Researcher: The target is a DUF6415 family natural product biosynthesis protein from Streptomyces albidoflavus: MPTTETIEDLIEEGLRQGPVPSYVRVGQLNQAIRTEVARAIPLVTARAEHLPDTQRAEISAAIAAAERTLAGGLGDGLVSAVAHVQLLARHARTLRSYEPDAT

The starting antibody Fv, numbered sequentially along each chain, is: VH: QVQLVQSGAEVKKPGASVKVSCRASGYTLGDDAISWVRQAPGQGLEWMGWIIYLTGGTDYSQKLQGRVTMTTDTSTNTVYMELRTLQSDDTAVYYCARETHRDGGNHYYYPMHVWGQGTTVTVSS VL: DVVMTQSPLSLPVTLGQPASISCRSSQSVLHDDDNAFLNWFQQGPGQSPRRLIYKMSNRASGVPDRFSGSGSGTDFTLKISRVEAEDVGVYYCMQDLEEPLTFGGGTKVEIK

The two are predicted to dock like this:
């Protein structure tokens, strides 16, 4: 039976140290976490327009780093794929920490 | 023009440790992954593990788990591999190799794989 | 672990003649129907390995078109259409689908 996993669960899986999941699972994490990073960027961009200069600069740097990672991909083997997903997961966590409160 | 430059040859006694450096020249490591591969005399290649430079994330081959540590130094664009509790069968040439390359664009593969020149580690009593 | 088995272990060749090296994996290393996580490396005497082929059939940058890779999920072949003097050395296949990443035992190519 398939189970429903939250995006938070998937981000935590992507951040893990230790044994590497199968390449199929890495691909699933890639798709889900890429979608989450892409979703967060415009929300965080909009919030940053209303913040002090230092915090706005910090957020702009985080967005630029996330966009560089989104421009890449899984690469040509397991090691590159795991590295890519781990970087995506770090971006997702960082951007989500800047999002406005859900209301 | 992109190079990985490794530290020089080492001679060690059994039970000692060795720490091999691998410095990138011609670019900043950034979000690259670096693998370490070793080759015993007259033998094939053995993968040891990898480190993601930006995050410090590592994964080590199960054979070497507990004896190997990989680290980074962001001030010198360098990664390190330390192998502890050396035995005679750790005698090998140790290579670092770049796994991830980002050009900020539209590719899903690594157009260029860079290997270090190798570091000979000899473990003898 | 995925075991990679190469044949032959030694391959004496004549300059200008074709050469063919086989690699077999103990389990499938397919990524999808058309791609496998199978690499070929060449290591000249006293040199670092260099990547020749990635994802079964893609030549790495700077690799001459006399090198080609092919195969299926468990059986792979590296071909050199016309051997040149610089092609001597040991050739390794490697799978990078699963950890640990594993190499074949090598095929030594030498000029007779």
């Amino acid at each position: 039976m398939p189970t429903t996993e939250t995006i938070e669960d998937l981000i935590e899986e992507g951040l893990r140290q230790g044994p590497v999941p199968s390449y199929v699972r890495v691909g699933q994490l890639n798709q889900a976490i890429r979608t989450e990073v892409a979703r967060a960027i415009p929300l965080v961009t909009a919030r940053a327009e209303h913040l002090p200069d230092t915090q706005r600069a910090e957020i702009s740097a985080a967005i630029a780093a996330a966009e560089r990672t989104l421009a890449g991909g899984l690469g040509d083997g397991l090691v590159s794929a795991v590295a890519h997903v781990q970087l995506l997961a770090r971006h997702a966590r960082t951007l989500r920490s800047y999002e406005p409160d859900a209301t | 023009q992109v190079q990985l430059v490794q530290s020089g040859a080492e001679v060690k006694k059994p039970g000692a440790s060795v720490k091999v450096s691998c410095r990138a020249s011609g670019y900043t490591l950034g979000d690259d992954a670096i693998s370490w591969v070793r080759q015993a005399p007259g033998q094939g290649l053995e993968w040891m593990g990898w480190i993601i430079y930006l995050t410090g994330g590592t994964d080590y081959s199960q054979k070497l788990q507990g004896r190997v540590t990989m680290t980074t130094d962001t001030s010198t664009n360098t990664v390190y591999m330390e192998l502890r509790t050396l035995q005679s069968d750790d005698t090998a040439v140790y290579y670092c190799a770049r796994e991830t390359h980002r050009d900020g664009g539209n590719h899903y593969y690594y157009p260029m794989h860079v290997w270090g020149q190798g570091t000979t580690v000899t473990v003898s009593s | 672990d995925v075991v990679m088995t190469q044949s032959p272990l030694s391959l004496p060749v004549t300059l200008g003649q074709p050469a063919s090296i086989s690699c077999r994996s103990s389990q499938s290393v397919l990524h999808d129907d058309d791609n496998a996580f199978l690499n070929w490396f060449q290591q000249g005497p006293g040199q670092s390995p260099r990547r020749l082929i990635y994802k079964m059939s893609n030549r790495a940058s700077g690799v001459p078109d006399r090198f080609s890779g092919s195969g299926s999920g468990t059986d792979f072949t590296l071909k050199i259409s016309r051997v040149e003097a610089e092609d001597v050395g040991v050739y390794y296949c490697m799978q990078d689908l699963e950890e640990p990443l594993t190499f074949g035992g090598g095929t030594k190519v030498e000029i007779k």

Modeller: All structures and binding effects here are computed, and none is measured.

Researcher: Is heavy-chain D31E with S35Y harmful or helpful?

Modeller: Neither, the predictions suggest. In CDR-H1, Glu31 rests against target Leu87 as aspartate did, and Tyr35 packs against target Val79, which serine only grazed. But heavy-chain Glu99 loses Val79, and CDR-L3 loses contacts with target Tyr23 and Leu78, so gains and losses may cancel. The starting design remains the template for the next step.

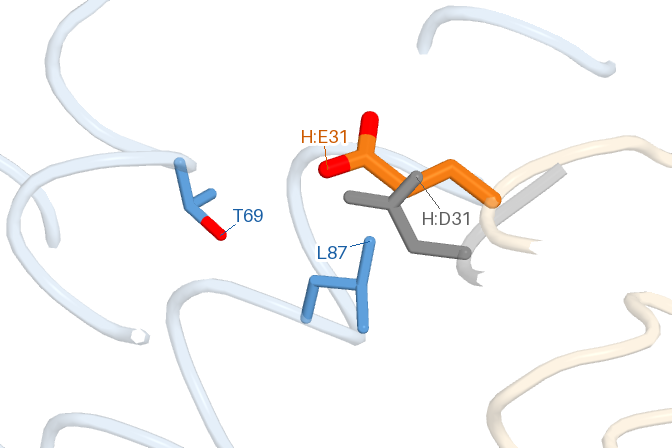
Heavy-chain D31E near target Thr69 and Leu87, with the old side chain gray, the new one orange and target residues blue. These views use one predicted model apiece and draw its polar contacts as dashes; the description keeps to bonds found in a majority of the models.

Researcher: Is heavy-chain R102Y expected to increase affinity?

Modeller: No, little change is expected. Arginine and tyrosine at this CDR-H3 position both hydrogen-bond to target His84, so the positive charge seems dispensable. The template stays.

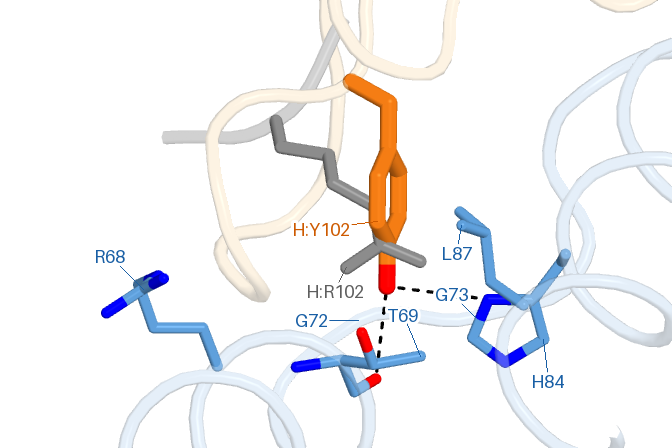
Heavy-chain R102Y with target Arg68, His84 and Leu87.

Researcher: Does heavy-chain Y110F with light-chain E99Y help or hurt?

Modeller: It is predicted to hurt, and is dropped. Heavy-chain Tyr110 in CDR-H3 has no consistent target contact, while light-chain Glu99 in CDR-L3 lies against target Val20 and Leu78. The variant cannot be placed reliably on the target. A ring may crowd that patch, or the lost hydroxyl may support CDR-H3, but the two mutations cannot be separated.

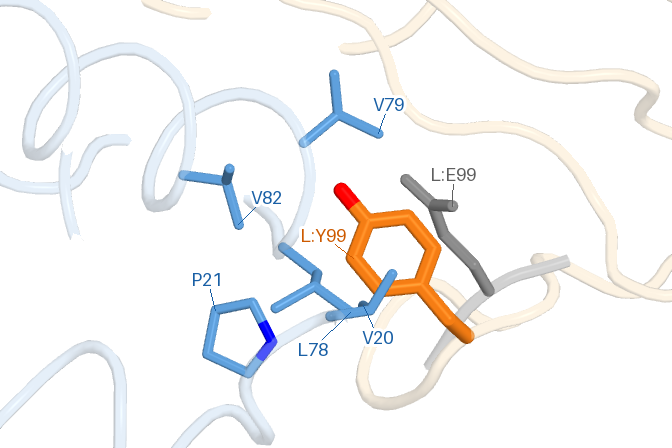
Light-chain E99Y with target Val20, Leu78 and Val79.

Researcher: Consider light-chain H31Y. Does it raise, lower or preserve binding?

Modeller: It raises predicted binding, giving a new template. Both residues at this CDR-L1 position pack against target Tyr23, but the larger tyrosine ring may suit that aromatic partner better. The binder also shifts, bringing heavy-chain Tyr109 against target Ser80 and heavy-chain Pro111 against target Asp76, so the benefit may be partly indirect. It comes despite heavy-chain Arg102 approaching target Arg68, another positive charge.

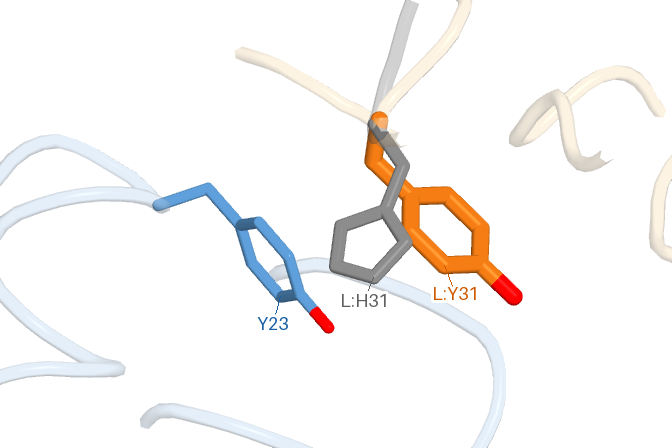
Light-chain H31Y beside target Tyr23.

Researcher: Evaluate light-chain F37Y with L101Y: better binder, worse or equivalent?

Modeller: A far worse binder by prediction, so the template holds. Phe37 in CDR-L1 nestles against target Tyr23, Asp76 and Gly77, and Leu101 in CDR-L3 meets target Val79. With both tyrosines, no dependable binding arrangement emerges. These nonpolar side chains may have no room for extra bulk or a buried hydroxyl, though either mutation could be responsible.

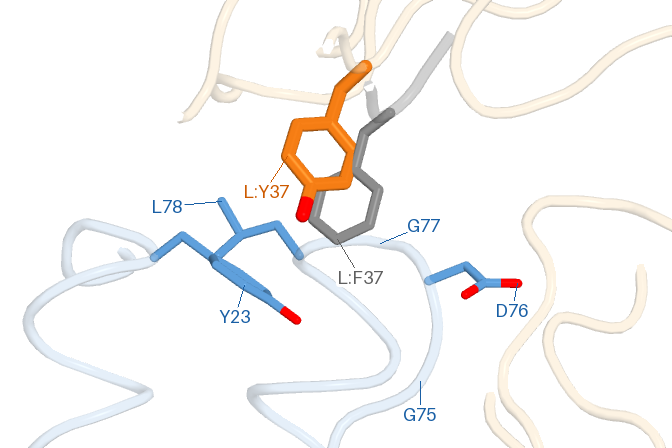
Light-chain F37Y with target Tyr23, Asp76 and Gly77.

Researcher: Is heavy-chain D31S with G105Y harmful or helpful?

Modeller: Apparently neither, as modelled. The shorter Ser31 only brushes target Leu87, while Tyr105 in CDR-H3 packs against target Arg68, which glycine hardly reached. The binder shifts: heavy-chain Asp59 hydrogen-bonds to the backbone of target Val20, and Arg102 leaves Arg68, but the Tyr109 and Pro111 contacts go. It looks like an even trade, and neither mutation is kept.

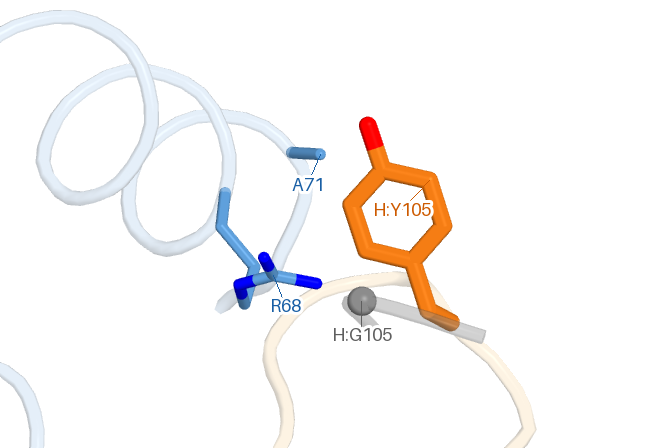
Heavy-chain G105Y with target Arg68 and Ala71.

Researcher: Is heavy-chain P111E expected to increase affinity?

Modeller: No, it should stay about the same. Pro111 in CDR-H3 touches target Asp76, whereas glutamate finds no lasting partner. Light-chain Asp96 also loses its contact with target Gly77, while the like-charge pairing of heavy-chain Arg102 disappears. Those effects may offset each other, and the template keeps proline.

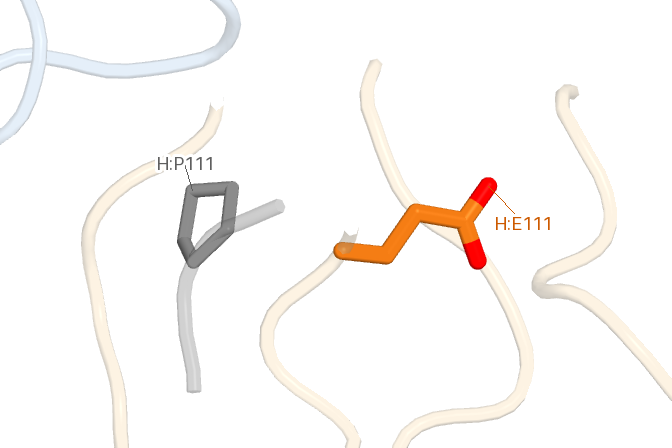
Heavy-chain P111E, with the old binder laid onto the new pose and no target residue close enough to draw.

Researcher: Does heavy-chain G57K with light-chain K55L help or hurt?

Modeller: It hurts predicted binding and is set aside. In CDR-H2, where glycine skims target Gln86, Lys57 packs against it and hydrogen-bonds to the backbone of target Arg16. Heavy-chain Thr58 gains a backbone hydrogen bond to target Gln17. In CDR-L2, however, Leu55 still touches target Asp76 but cannot form lysine's salt bridge, and light-chain Glu99 loses target Leu78. Leaving that carboxylate without its charged partner plausibly outweighs the gains, although K55L is not tested alone.

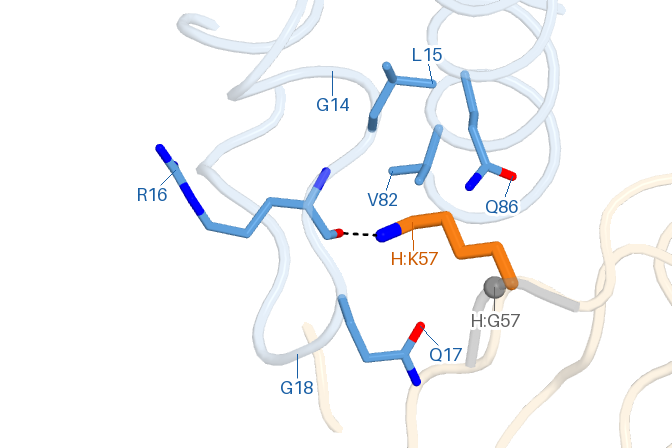
Heavy-chain G57K with target Arg16, Gln17 and Gln86.

Researcher: Consider heavy-chain G57H with light-chain D96F. Is binding raised, lowered or preserved?

Modeller: Sharply lowered in the prediction, so the template is unchanged. Asp96 in CDR-L3 sits against target Gly77 and shares a backbone-to-backbone hydrogen bond with target Leu78. The variant has no trustworthy placement. Phenylalanine may be too bulky for so close an approach, but histidine near target Gln86 could also contribute, since both variants replacing Gly57 fare worse.

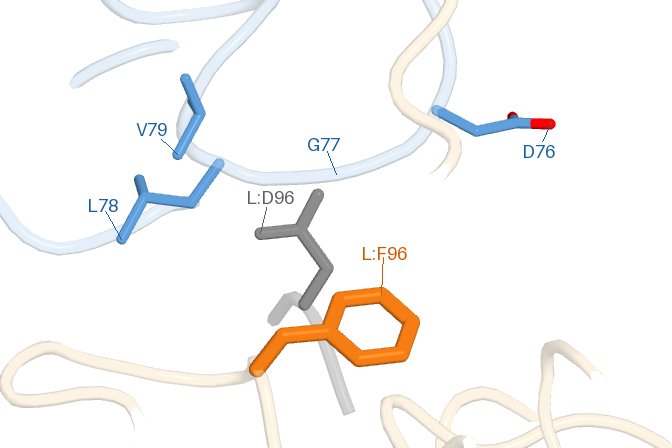
Light-chain D96F with target Asp76, Gly77 and Leu78.

Researcher: Evaluate heavy-chain H101A with light-chain D96N: better, worse or equivalent?

Modeller: A better predicted binder, and both mutations enter the template. Light-chain Asn96 keeps the backbone bond with target Leu78 and, in place of the Gly77 packing, hydrogen-bonds to the backbone of target Asp76. Asparagine is about the size of aspartate, but can donate a hydrogen bond and brings no negative charge near Asp76. That is a plausible explanation. Neither histidine nor alanine at 101 in CDR-H3 steadily contacts the target, though an indirect effect remains possible.

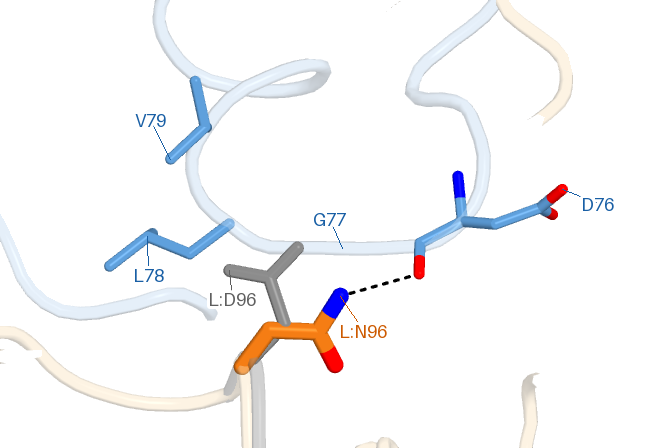
Light-chain D96N with target Asp76, Gly77 and Leu78.

Researcher: Is heavy-chain I52R with D59E harmful or helpful?

Modeller: Very harmful, going by the prediction, and the pair is discarded. In CDR-H2, Ile52 fits against Ala83 and Gln86 on a target helix, and Asp59 meets target Val20. The variant yields no credible docked structure. A long, charged arginine seems a poor substitute for compact hydrophobic packing, but the longer glutamate may share the blame.

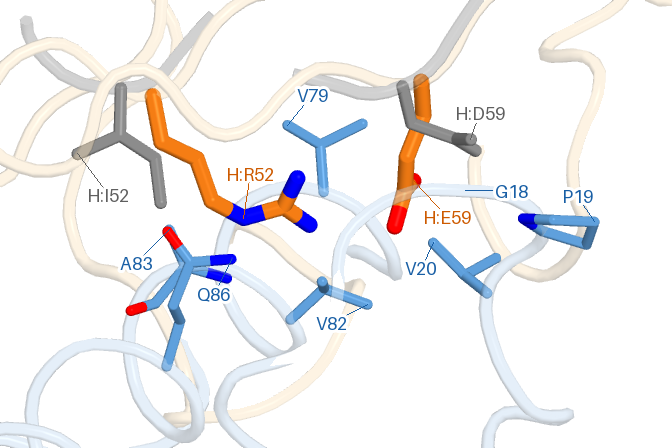
Heavy-chain I52R and D59E near target Val20, Ala83 and Gln86, with the variant laid onto the earlier design's pose.

Researcher: Is heavy-chain D31N expected to increase affinity?

Modeller: No, it is expected to be much the same, so aspartate stays. Asn31 keeps the contact with target Leu87 and adds a hydrogen bond to the backbone of target Ala83, perhaps merely replacing a bond to water. Variants with glutamate, serine and asparagine here all come out level, suggesting a tolerant position.

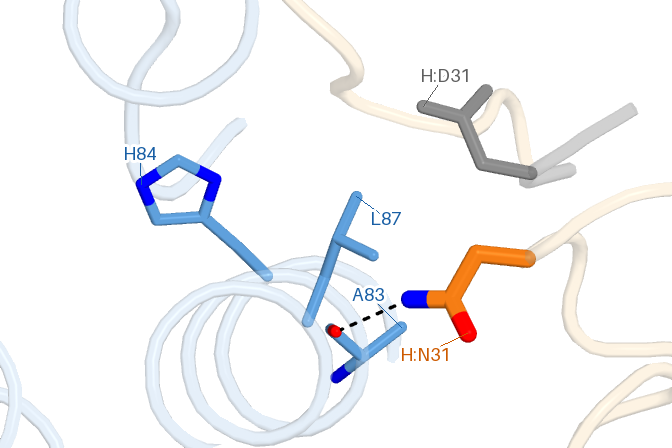
Heavy-chain D31N with target Ala83, His84 and Leu87.

Researcher: Does heavy-chain L54V with T58S help or hurt?

Modeller: It is predicted to help, and becomes the template. Both mutations trim CDR-H2 side chains. Val54 lightly touches target Leu87, where leucine had no stable contact. Ser58 hydrogen-bonds to target Gln17, whereas threonine only grazed Gln17 and Gly18. Losing the methyl group may let the hydroxyl orient toward that loop, though the credit belongs to the pair.

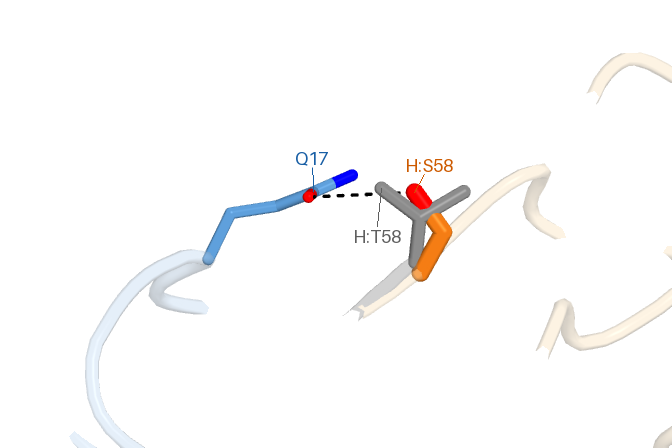
Heavy-chain T58S beside target Gln17.

Researcher: Consider heavy-chain E99N with T100P. Does it raise, lower or preserve binding?

Modeller: It lowers computed binding and is not adopted. In CDR-H3, Asn99 packs against target Val79 as glutamate did, and Pro100, like threonine, only skims target Ser80. The contacts do not explain the decline; proline might constrain the loop unfavorably.

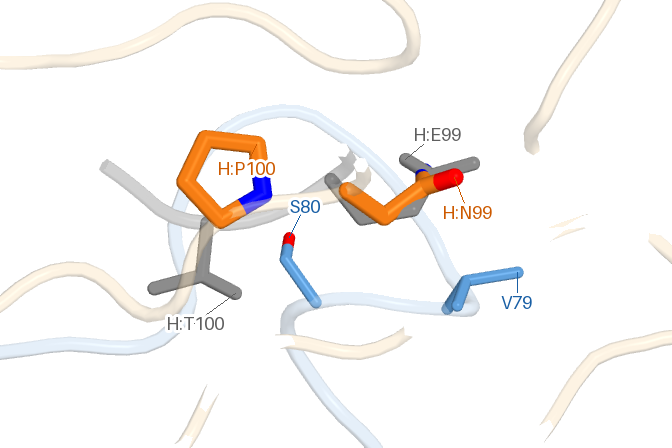
Heavy-chain E99N and T100P with target Val79 and Ser80.

Researcher: Evaluate heavy-chain E99N with D103P: better, worse or equivalent?

Modeller: Worse, according to the prediction, so the template stands. Here Asn99 scarcely reaches target Val79, and position 103 in CDR-H3 makes no regular target contact before or after. E99N is common to both declines, hinting that glutamate's length or charge matters, but each variant also adds a proline to the loop.

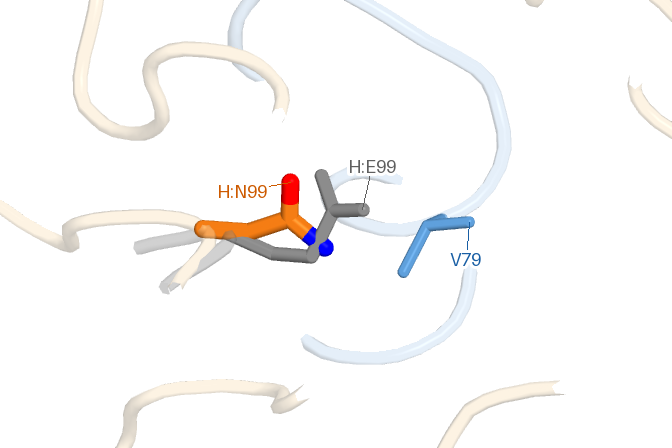
Heavy-chain E99N beside target Val79.

Researcher: Which design is best overall?

Modeller: The one carrying light-chain H31Y and D96N with heavy-chain L54V, T58S and H101A. It is predicted to bind far better than the start, with a confidently modelled interface: VH: QVQLVQSGAEVKKPGASVKVSCRASGYTLGDDAISWVRQAPGQGLEWMGWIIYVTGGSDYSQKLQGRVTMTTDTSTNTVYMELRTLQSDDTAVYYCARETARDGGNHYYYPMHVWGQGTTVTVSS VL: DVVMTQSPLSLPVTLGQPASISCRSSQSVLYDDDNAFLNWFQQGPGQSPRRLIYKMSNRASGVPDRFSGSGSGTDFTLKISRVEAEDVGVYYCMQNLEEPLTFGGGTKVEIK

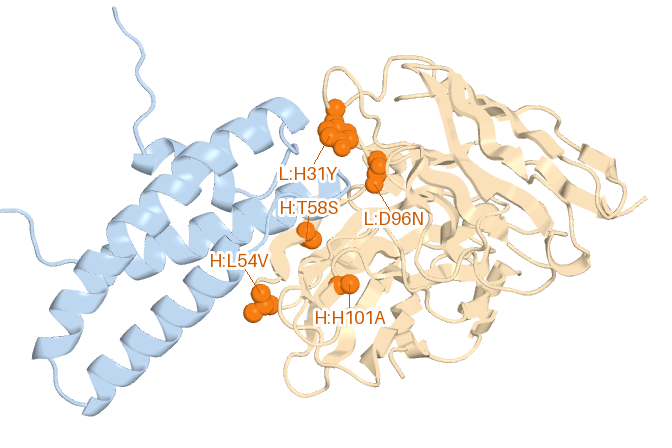
The whole final complex, with the target pale blue, the binder pale orange and side chains that differ from the start as orange spheres.

Researcher: What does this target want from a binder?

Modeller: On the light chain, the predictions favor aromatic Tyr31 and Phe37 against target Tyr23, positive Lys55 beside target Asp76, and compact, neutral Asn96 bonding to the backbone of target Asp76 and Leu78.

On the heavy chain, they favor keeping hydrophobic Trp50 and Ile52 along target Val79, Val82, Ala83 and Gln86, with Glu99 also against Val79. Small hydroxyl side chains supply hydrogen bonds, Thr55 to target Gln86 and Ser58 to target Gln17. Heavy-chain positions 31, 102 and 111 appear more forgiving.

Although the evidence comes from paired mutations, the predictions argue against bulkier rings at light-chain 37, 96, 99 and 101, losing the salt bridge to target Asp76, a charge at heavy-chain 52, and combining heavy-chain E99N with new CDR-H3 prolines. They favor modest changes that fit the existing interface, since an added contact does not always improve predicted binding.